The target is a MoaD/ThiS family protein from Paenibacillaceae.

Target sequence: MRIEASVPGLLTDCTGGRAKFPLEADTLREALDRMFSDYPLLKRHVYNENGEVRKHVLLCYNKDNIDWLDDLDIPLRPGDKLFVMQLVSGG

Starting nanobody, numbered sequentially rather than by an antibody scheme: QVQLQESGGGLVQPGGSLRLSCSASGSISDLNILGWYRQALGKQRELVANIFASGRAKYIDSVKGRFTISRDNAKNMVYLQMNSLKPEDTAVYFCNALEWDDGDDVLFSMYWGQGTQVTVSS

Computed backbone of the complex, before any changes:
Amino acid sequence: MRIEASVPGLLTDCTGGRAKFPLEADTLREALDRMFSDYPLLKRHVYNENGEVRKHVLLCYNKDNIDWLDDLDIPLRPGDKLFVMQLVSGG
Amino acid sequence: QVQLQESGGGLVQPGGSLRLSCSASGSISDLNILGWYRQALGKQRELVANIFASGRAKYIDSVKGRFTISRDNAKNMVYLQMNSLKPEDTAVYFCNALEWDDGDDVLFSMYWGQGTQVTVSS
């Protein structure tokens, strides 16, 4: 299944200059694994040294924060999206 | 932009119950994720519960079965029902909201209330 991943403009240096890019995966877990395997510098910006998502970042699958999903082995569907979201500074 | 104000905290004996309320200055139907966090003295603020726009709720393991988050979009209120309270639940509880624009899916805003103290003591 091909889905679209999106990253903020400040992180495009980590993703080959692309703010949006495809991922080929059958489950959300596989999509996450492929994204961070393909873009290890992105992984460093998303996760801290303890393997936790940084406080100024969200990973969202469609409209859900991934950190709160019970199971990442969710089958992907056409039109599904994966977002790396960044907190708006100055708020 | 959105202002959040908590109420309902207080002193309660172990095993007791409290209901926290969070009033929003605007419509909560536009907010993507609503939640409650808590911060015990000398510790980092931790997530307690989230409720999503879909109505689905998630909880940390230590409060599952005891706490219930809910939302009332008509009243612009978020609630945290806390039952079977334990001394380790003692903390300042904060209402929290996350918001993002559907047209820009990679930036989000975060709003916090001022906090309400919950003390569970015999």
């Amino acid at each position: 299944m091909r889905i679209e991943a999106s990253v903020p403009g400040l992180l495009t240096d980590c993703t080959g200059g692309r703010a949006k890019f495809p991922l080929e995966a059958d489950t959300l877990r596989e999509a996450l694994d492929r994204m961070f395997s393909d873009y290890p510098l992105l992984k460093r910006h998303v996760y801290n040294e303890n393997g936790e998502v940084r406080k100024h970042v969200l990973l969202c699958y469609n409209k859900d924060n991934i950190d709160w999903l019970d199971d990442l082995d969710i089958p992907l569907r056409p039109g599904d999206k994966l977002f790396v979201m960044q907190l708006v500074s100055g708020g | 932009q959105v202002q959040l104000q908590e109420s309902g905290g207080g002193l309660v004996q172990p095993g007791g119950s409290l209901r926290l309320s969070c009033s929003a200055s605007g419509s909560i139907s536009d907010l993507n994720i609503l939640g409650w966090y808590r911060q015990a003295l000398g510790k980092q603020r931790e997530l307690v519960a989230n409720i999503f726009a879909s109505g689905r709720a998630k909880y940390i393991d230590s409060v599952k079965g005891r706490f219930t988050i809910s939302r009332d979009n008509a009243k612009n209120m978020v609630y945290l029902q806390m039952n079977s309270l334990k001394p380790e639940d003692t903390a300042v509880y904060f209402c929290n909201a996350l918001e993002w624009d559907d047209g820009d899916d990679v930036l989000f805003s975060m709003y916090w209330g001022q906090g309400t103290q919950v003390t569970v003591s015999s």

All structures and binding outcomes here are computed predictions, not laboratory measurements.

## Mutant 1: Phe52→Tyr and Leu107→Val

With Phe52→Tyr in CDR2 and Leu107→Val in CDR3, this mutant is predicted to be a weaker binder than the template, meaning the leading design at each step, here the starting nanobody. Neither can be placed reliably on the target, so contacts cannot explain the result. Both mutations are dropped.

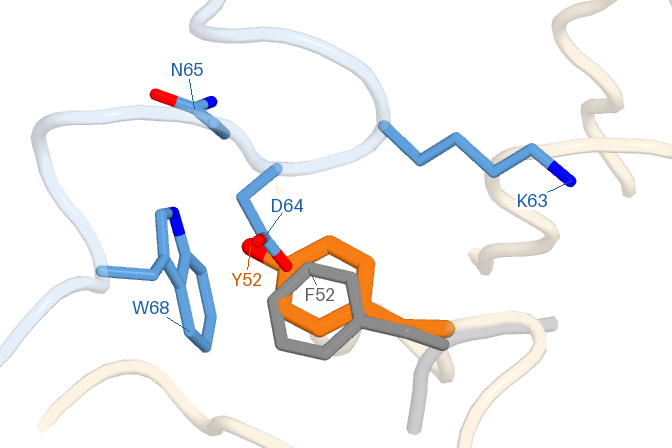
Phe52→Tyr near target Lys63, Asp64, Asn65 and Trp68, with the old side chain gray, the new one orange and target residues blue. In every panel, a dashed line is a polar contact in that particular model; the text follows the consensus of the predictions, so the two can differ.

## Mutant 2: Phe108→Val

The Phe108→Val mutant, changed in CDR3, underperforms the template in predicted binding. A large aromatic ring gives way to a short branched side chain, but again there is no trustworthy pose to interpret. Phe108 stays.

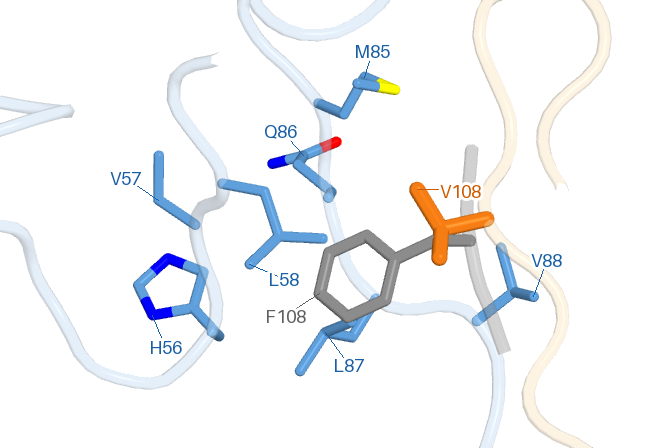
Phe108→Val beside target His56, Leu58, Met85 and Leu87.

## Mutant 3: Phe52→Gly and Val106→Pro

After Phe52→Gly and Val106→Pro, the binder is predicted to bind tighter, and this mutant becomes the template. A definite pose now emerges. In CDR3, Pro106 lies against target Ser6, Val7, Pro8, Val84 and Met85, and its backbone hydrogen-bonds to that of target Gln86. Gly52 makes no lasting contact. Proline may steady the loop, or losing the ring at 52 may remove an obstruction, but the two effects cannot be separated.

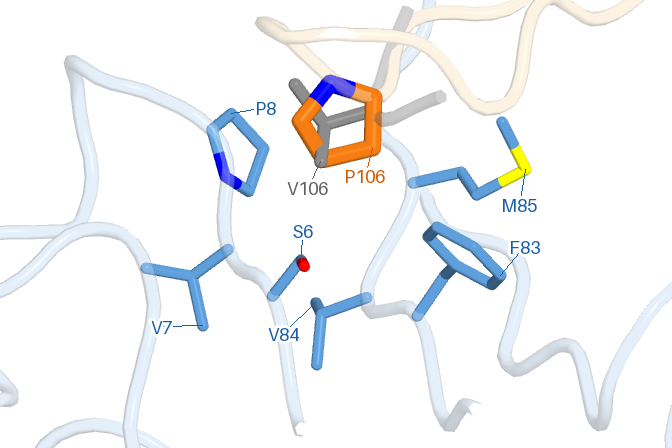
Val106→Pro beside target Ser6, Val7, Pro8, Val84 and Met85.

## Mutant 4: Phe108→Val

On the new template, Phe108→Val brings a large loss of predicted affinity. Phe108 nestles among target His56, Val57, Leu58, Met85, Gln86 and Leu87, and forms backbone-to-backbone hydrogen bonds with target Gln86 and Val88. With valine, the pose is no longer reliable. The ring appears to anchor CDR3 on a largely hydrophobic patch, and it stays.

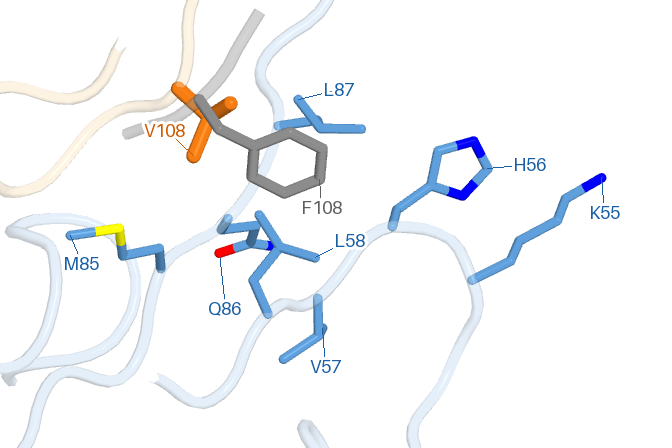
Phe108→Val among target His56, Val57, Leu58, Met85 and Leu87.

## Mutant 5: Ile51→Lys and Phe108→Ile

The predicted outcome of Ile51→Lys with Phe108→Ile is a large loss of binding, and both are discarded. Ile51, in CDR2, has no persistent target contact in the template, and the mutant has no dependable pose. Losing the ring is a plausible cause, although a charge at 51, usually an inward-facing position, could also unsettle the nanobody.

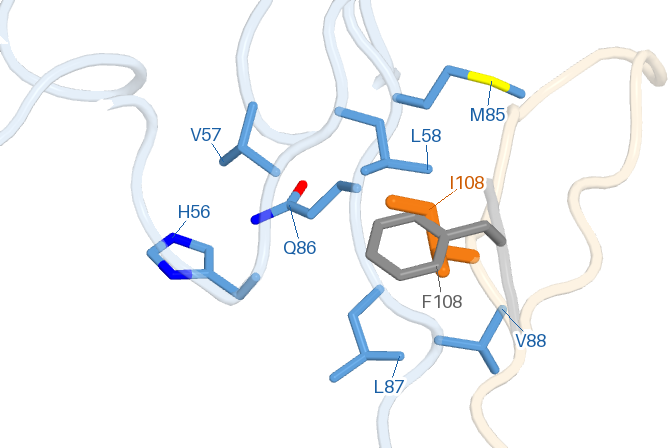
Phe108→Ile, with the mutant overlaid on the template's pose, near target His56, Leu58, Met85 and Leu87.

## Mutant 6: Trp100→Arg

The Trp100→Arg mutant is predicted to bind much like the template. Trp100, in CDR3, rests on target Leu58, Cys60 and Met85. Arginine keeps Met85, reaches target Phe83 and hydrogen-bonds to the backbone of target Asn62. Its long chain and polar tip seem to trade one set of contacts for another of similar worth. Trp100 is retained.

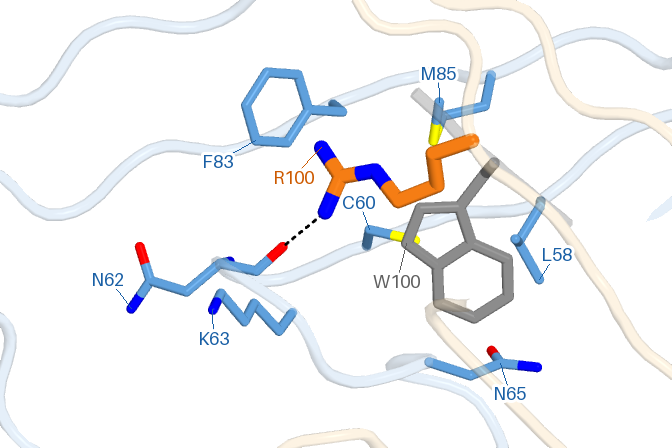
Trp100→Arg near target Leu58, Cys60, Asn62, Phe83 and Met85.

## Mutant 7: Ile33→Glu

The Ile33→Glu mutant outperforms the template in predicted binding and replaces it. Ile33, in CDR1, only grazes target Asn65. Glutamate hydrogen-bonds to target Asn65 and Trp68 and also leans against the tryptophan. Both target side chains can donate hydrogen bonds, which probably explains why a carboxylate suits this spot better than a hydrocarbon.

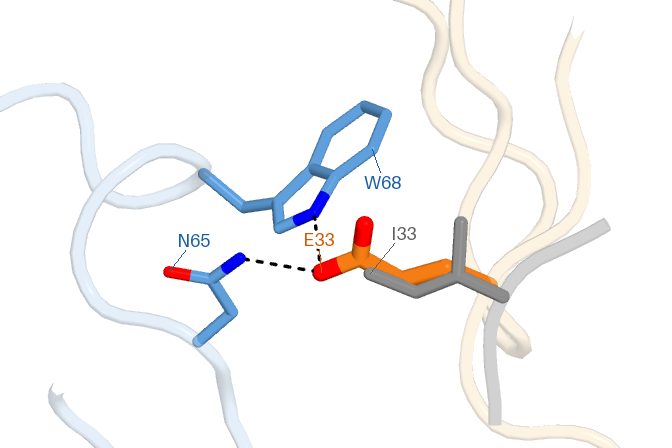
Ile33→Glu beside target Asn65 and Trp68.

## Mutant 8: Phe108→Leu

After Phe108→Leu, the binder is expected to bind far more loosely, so the template stands. Leucine keeps only target Leu58 and Leu87, and the backbone bonds at 108 disappear. The damage spreads along CDR3: Pro106 and Leu107 lose their hold on target Gln86, and Asp105 leaves target Pro8. A new contact between binder Asp102 and target Phe83 does not compensate. Hydrophobicity alone seems insufficient at 108.

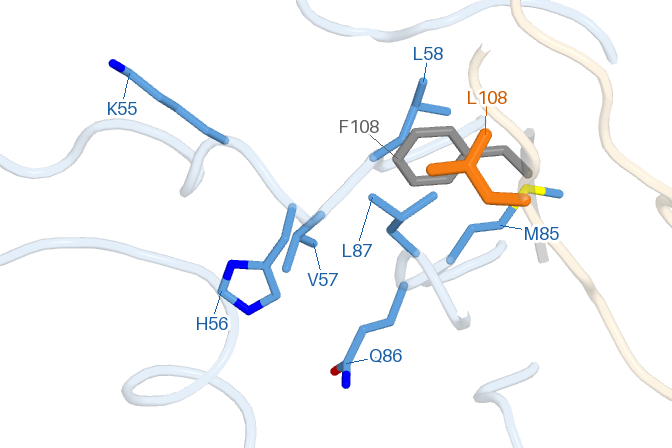
Phe108→Leu among target His56, Leu58, Met85 and Leu87.

## Mutant 9: Asp102→Phe

Asp102→Phe leaves predicted affinity about level and is not adopted. Asp102, in CDR3, has no stable target contact, whereas phenylalanine lies against target Lys63, Phe83 and Met85. A ring looks well matched to these long or nonpolar side chains, so the contacts do not explain the lack of gain.

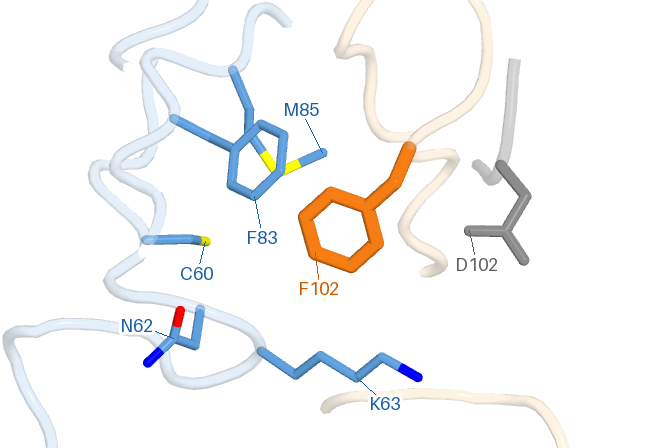
Asp102→Phe near target Lys63, Phe83 and Met85.

## Mutant 10: Pro106→Leu and Phe108→His

The modelled outcome of Pro106→Leu with Phe108→His is a large loss of binding, and neither is kept. His108 touches only target Leu87, and Leu106 gives up target Val84 and Met85. Both positions lose their backbone bonds. Binder Asp105 loses target Pro8 and its hydrogen bond to the backbone of target Gly9, while Asp102 picks up target Phe83. Histidine's smaller, more polar ring may fit the patch poorly, but Leu106 could share the blame.

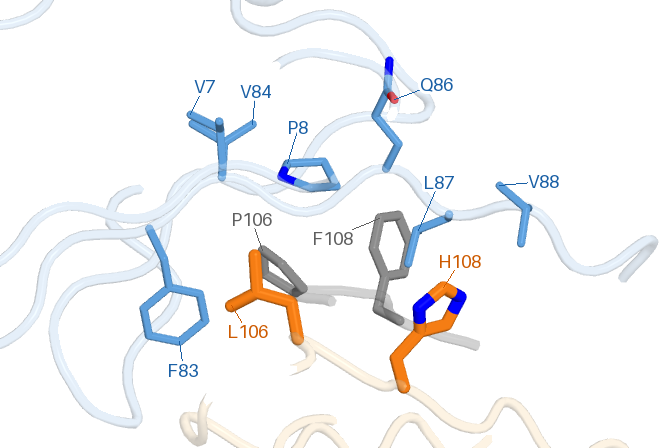
Pro106→Leu and Phe108→His near target Pro8, Phe83, Gln86 and Leu87.

## Mutant 11: Arg56→Leu and Met110→Ala

The mutant carrying Arg56→Leu and Met110→Ala is predicted to bind about as well as the template, which stays. Binder Arg56, in CDR2, forms a salt bridge with target Asp70 and a hydrogen bond to the backbone of target Trp68. Leucine swaps these for nonpolar contact with Trp68, perhaps an even trade. In CDR3, both methionine and alanine at 110 merely brush target Leu87.

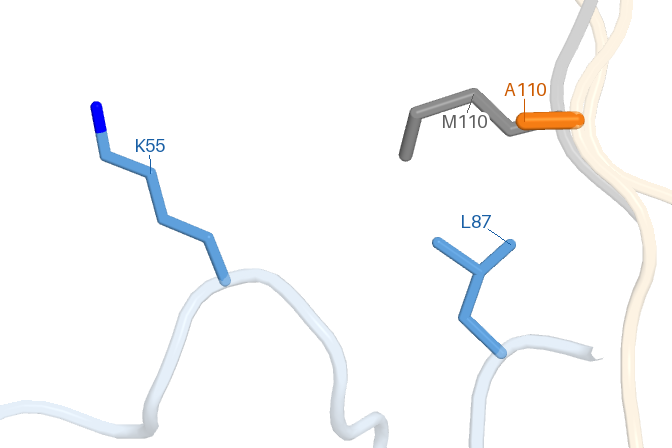
Met110→Ala near target Lys55 and Leu87.

## Mutant 12: Pro106→Gly

The Pro106→Gly mutant parallels the template in predicted binding and is set aside. Glycine loses all of proline's snug contacts, and binder Asp105 lets go of target Pro8 and Gly9, yet the backbone bond from 106 to target Gln86 survives. That bond may matter more than the side chain, and proline's rigidity appears dispensable.

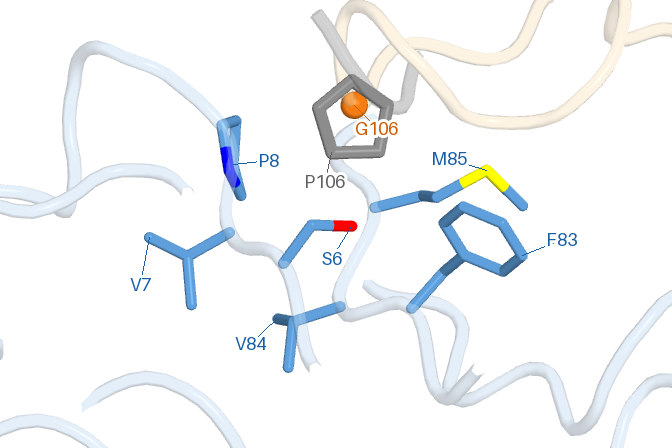
Pro106→Gly beside target Ser6, Val7, Pro8 and Phe83.

## Mutant 13: Phe108→Val

After Phe108→Val, the present template is predicted to bind more loosely, so Phe108 remains. Valine keeps both backbone bonds and touches target Met85 and Leu87, but misses target His56, Val57 and Leu58. Binder Pro106 also loses target Phe83. The penalty is milder than in mutant 4, possibly because Glu33 now helps hold the pose. Even with the backbone paired, the ring's reach seems to count.

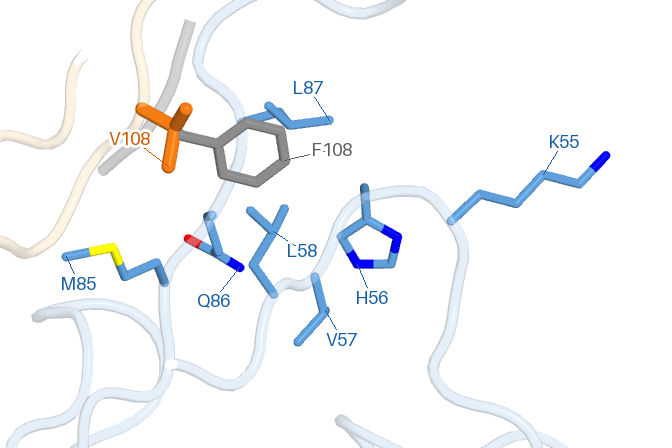
Phe108→Val near target His56, Val57, Leu58, Met85 and Leu87.

## Mutant 14: Gly52→Asn

Gly52→Asn gives a gain in predicted affinity and is carried forward. Glycine only skims target Trp68, while asparagine settles against it. Nearby, binder Arg56 also closes on Trp68, and binder Lys58 gains a salt bridge with target Asp67, although Asp105 loses target Pro8. A modest side chain at 52 seems to seat CDR2 more fully against the target's helix.

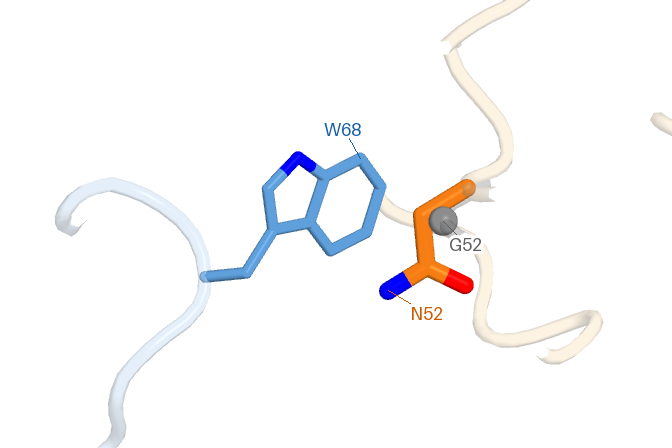
Gly52→Asn beside target Trp68.

## Mutant 15: Trp100→Tyr and Asp102→Phe

The computed outcome of Trp100→Tyr with Asp102→Phe is a gain in binding, and both enter the template. Tyr100 keeps target Leu58 and Cys60 but gives up tryptophan's contacts with target Asn65 and Met85. Where Asp102 hardly reaches target Lys63, Phe102 covers target Cys60, Lys63, Phe83 and Met85. Since Phe102 was neutral in mutant 9, the smaller ring at 100 may make room for it. However, tyrosine is never tested alone, and the template has changed in between.

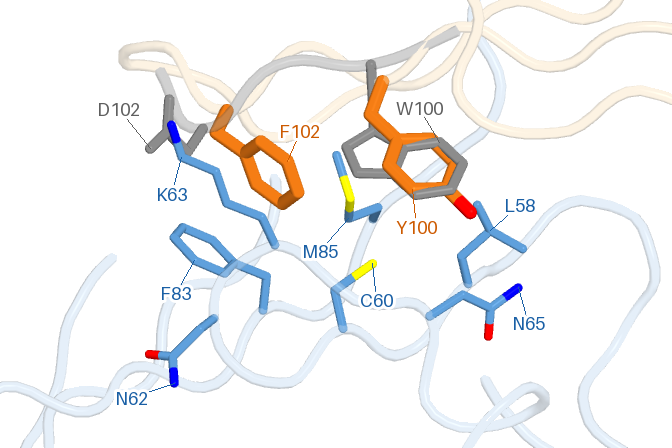
Trp100→Tyr and Asp102→Phe near target Leu58, Cys60, Lys63, Phe83 and Met85.

## Mutant 16: Asn50→Ser and Phe108→Leu

The mutant with Asn50→Ser and Phe108→Leu is predicted to be a weaker binder than the template and is dropped. In CDR2, Ser50 touches target Trp68 just as asparagine does. Leu108 holds its backbone bonds this time but falls short of target His56 and Val57. That points toward position 108, though serine's share is unknown.

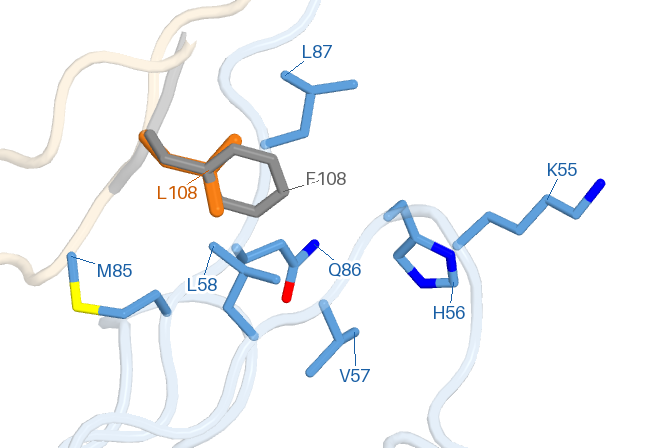
Phe108→Leu near target His56, Val57, Leu58 and Leu87.

## Mutant 17: Lys58→Arg and Leu107→Glu

With Lys58→Arg and Leu107→Glu, predicted binding matches the template's, and neither is adopted. Binder Arg58 reproduces lysine's salt bridge and hydrogen bond to target Asp67, along with its contact with target Trp68, as suits another long, positive side chain. Glu107 loses target Gln86 but keeps Val88, so this position seems to tolerate a charge.

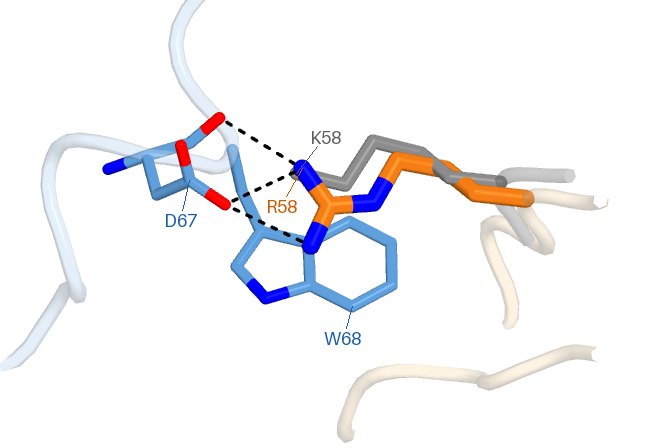
Lys58→Arg beside target Asp67 and Trp68.

## Mutant 18: Leu98→Ile

After Leu98→Ile, the binder is expected to bind as before, and the template is unchanged. Either isomer at this CDR3 position makes only glancing contact with target Leu58. Binder Met110 moves closer to target Leu87, with no evident benefit.

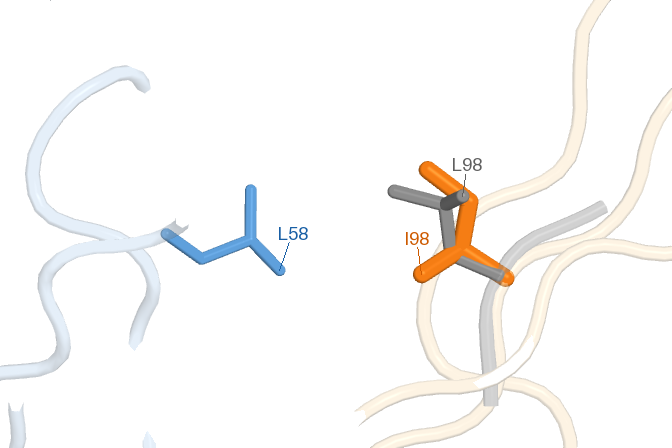
Leu98→Ile near target Leu58.

## Mutant 19: Asn52→Trp and Phe108→Arg

Asn52→Trp with Phe108→Arg causes a large loss of predicted affinity, and both are discarded. The template's contacts with target Trp68 and the patch around target Leu58 give way to an uncertain pose. Tryptophan may crowd the first site and arginine may force a charge into the second, and either could account for the loss.

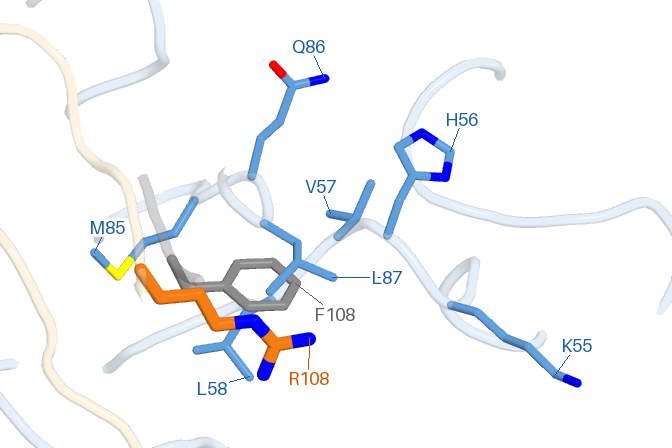
Phe108→Arg near target His56, Leu58, Met85 and Leu87.

## What the predictions favor

The best design overall is mutant 15, which carries Ile33→Glu, Phe52→Asn (by way of glycine), Trp100→Tyr, Asp102→Phe and Val106→Pro. It is predicted to bind far better than the starting nanobody, with a confidently modelled interface.

Final sequence: QVQLQESGGGLVQPGGSLRLSCSASGSISDLNELGWYRQALGKQRELVANINASGRAKYIDSVKGRFTISRDNAKNMVYLQMNSLKPEDTAVYFCNALEYDFGDDPLFSMYWGQGTQVTVSS

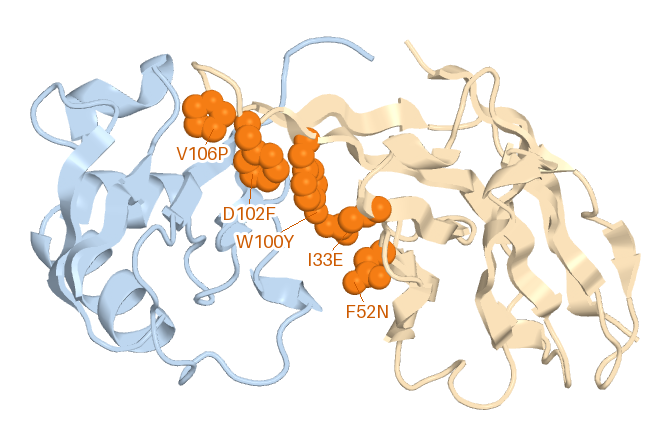
The final complex, with the target pale blue, the binder pale orange and the side chains that differ from the start as orange spheres.

The predictions favor a binder that grips two sites. At the first, CDR3 pairs its backbone at 106 and 108 with target Gln86 and Val88, while Phe108 spans the patch formed by target His56, Val57, Leu58, Met85 and Leu87. Every mutant lacking that phenylalanine fares worse. Proline or glycine serves at 106, and Tyr100 with Phe102 extends the nonpolar cover over target Cys60 and Phe83.

At the second site, CDR1 and CDR2 surround target Trp68. The models favor a hydrogen-bond acceptor such as glutamate at binder position 33 and a modest side chain such as asparagine at 52. Lysine or arginine at 58 pairs with target Asp67, while the salt bridge from binder Arg56 appears replaceable. Positions 98, 107 and 110 tolerate some change.

The main things to avoid are smaller aliphatic side chains at 108 and changes that break the backbone pairing with target Gln86. Polar residues at 108 and bulky rings at 52 also look unfavorable, though that evidence comes only from combined mutations.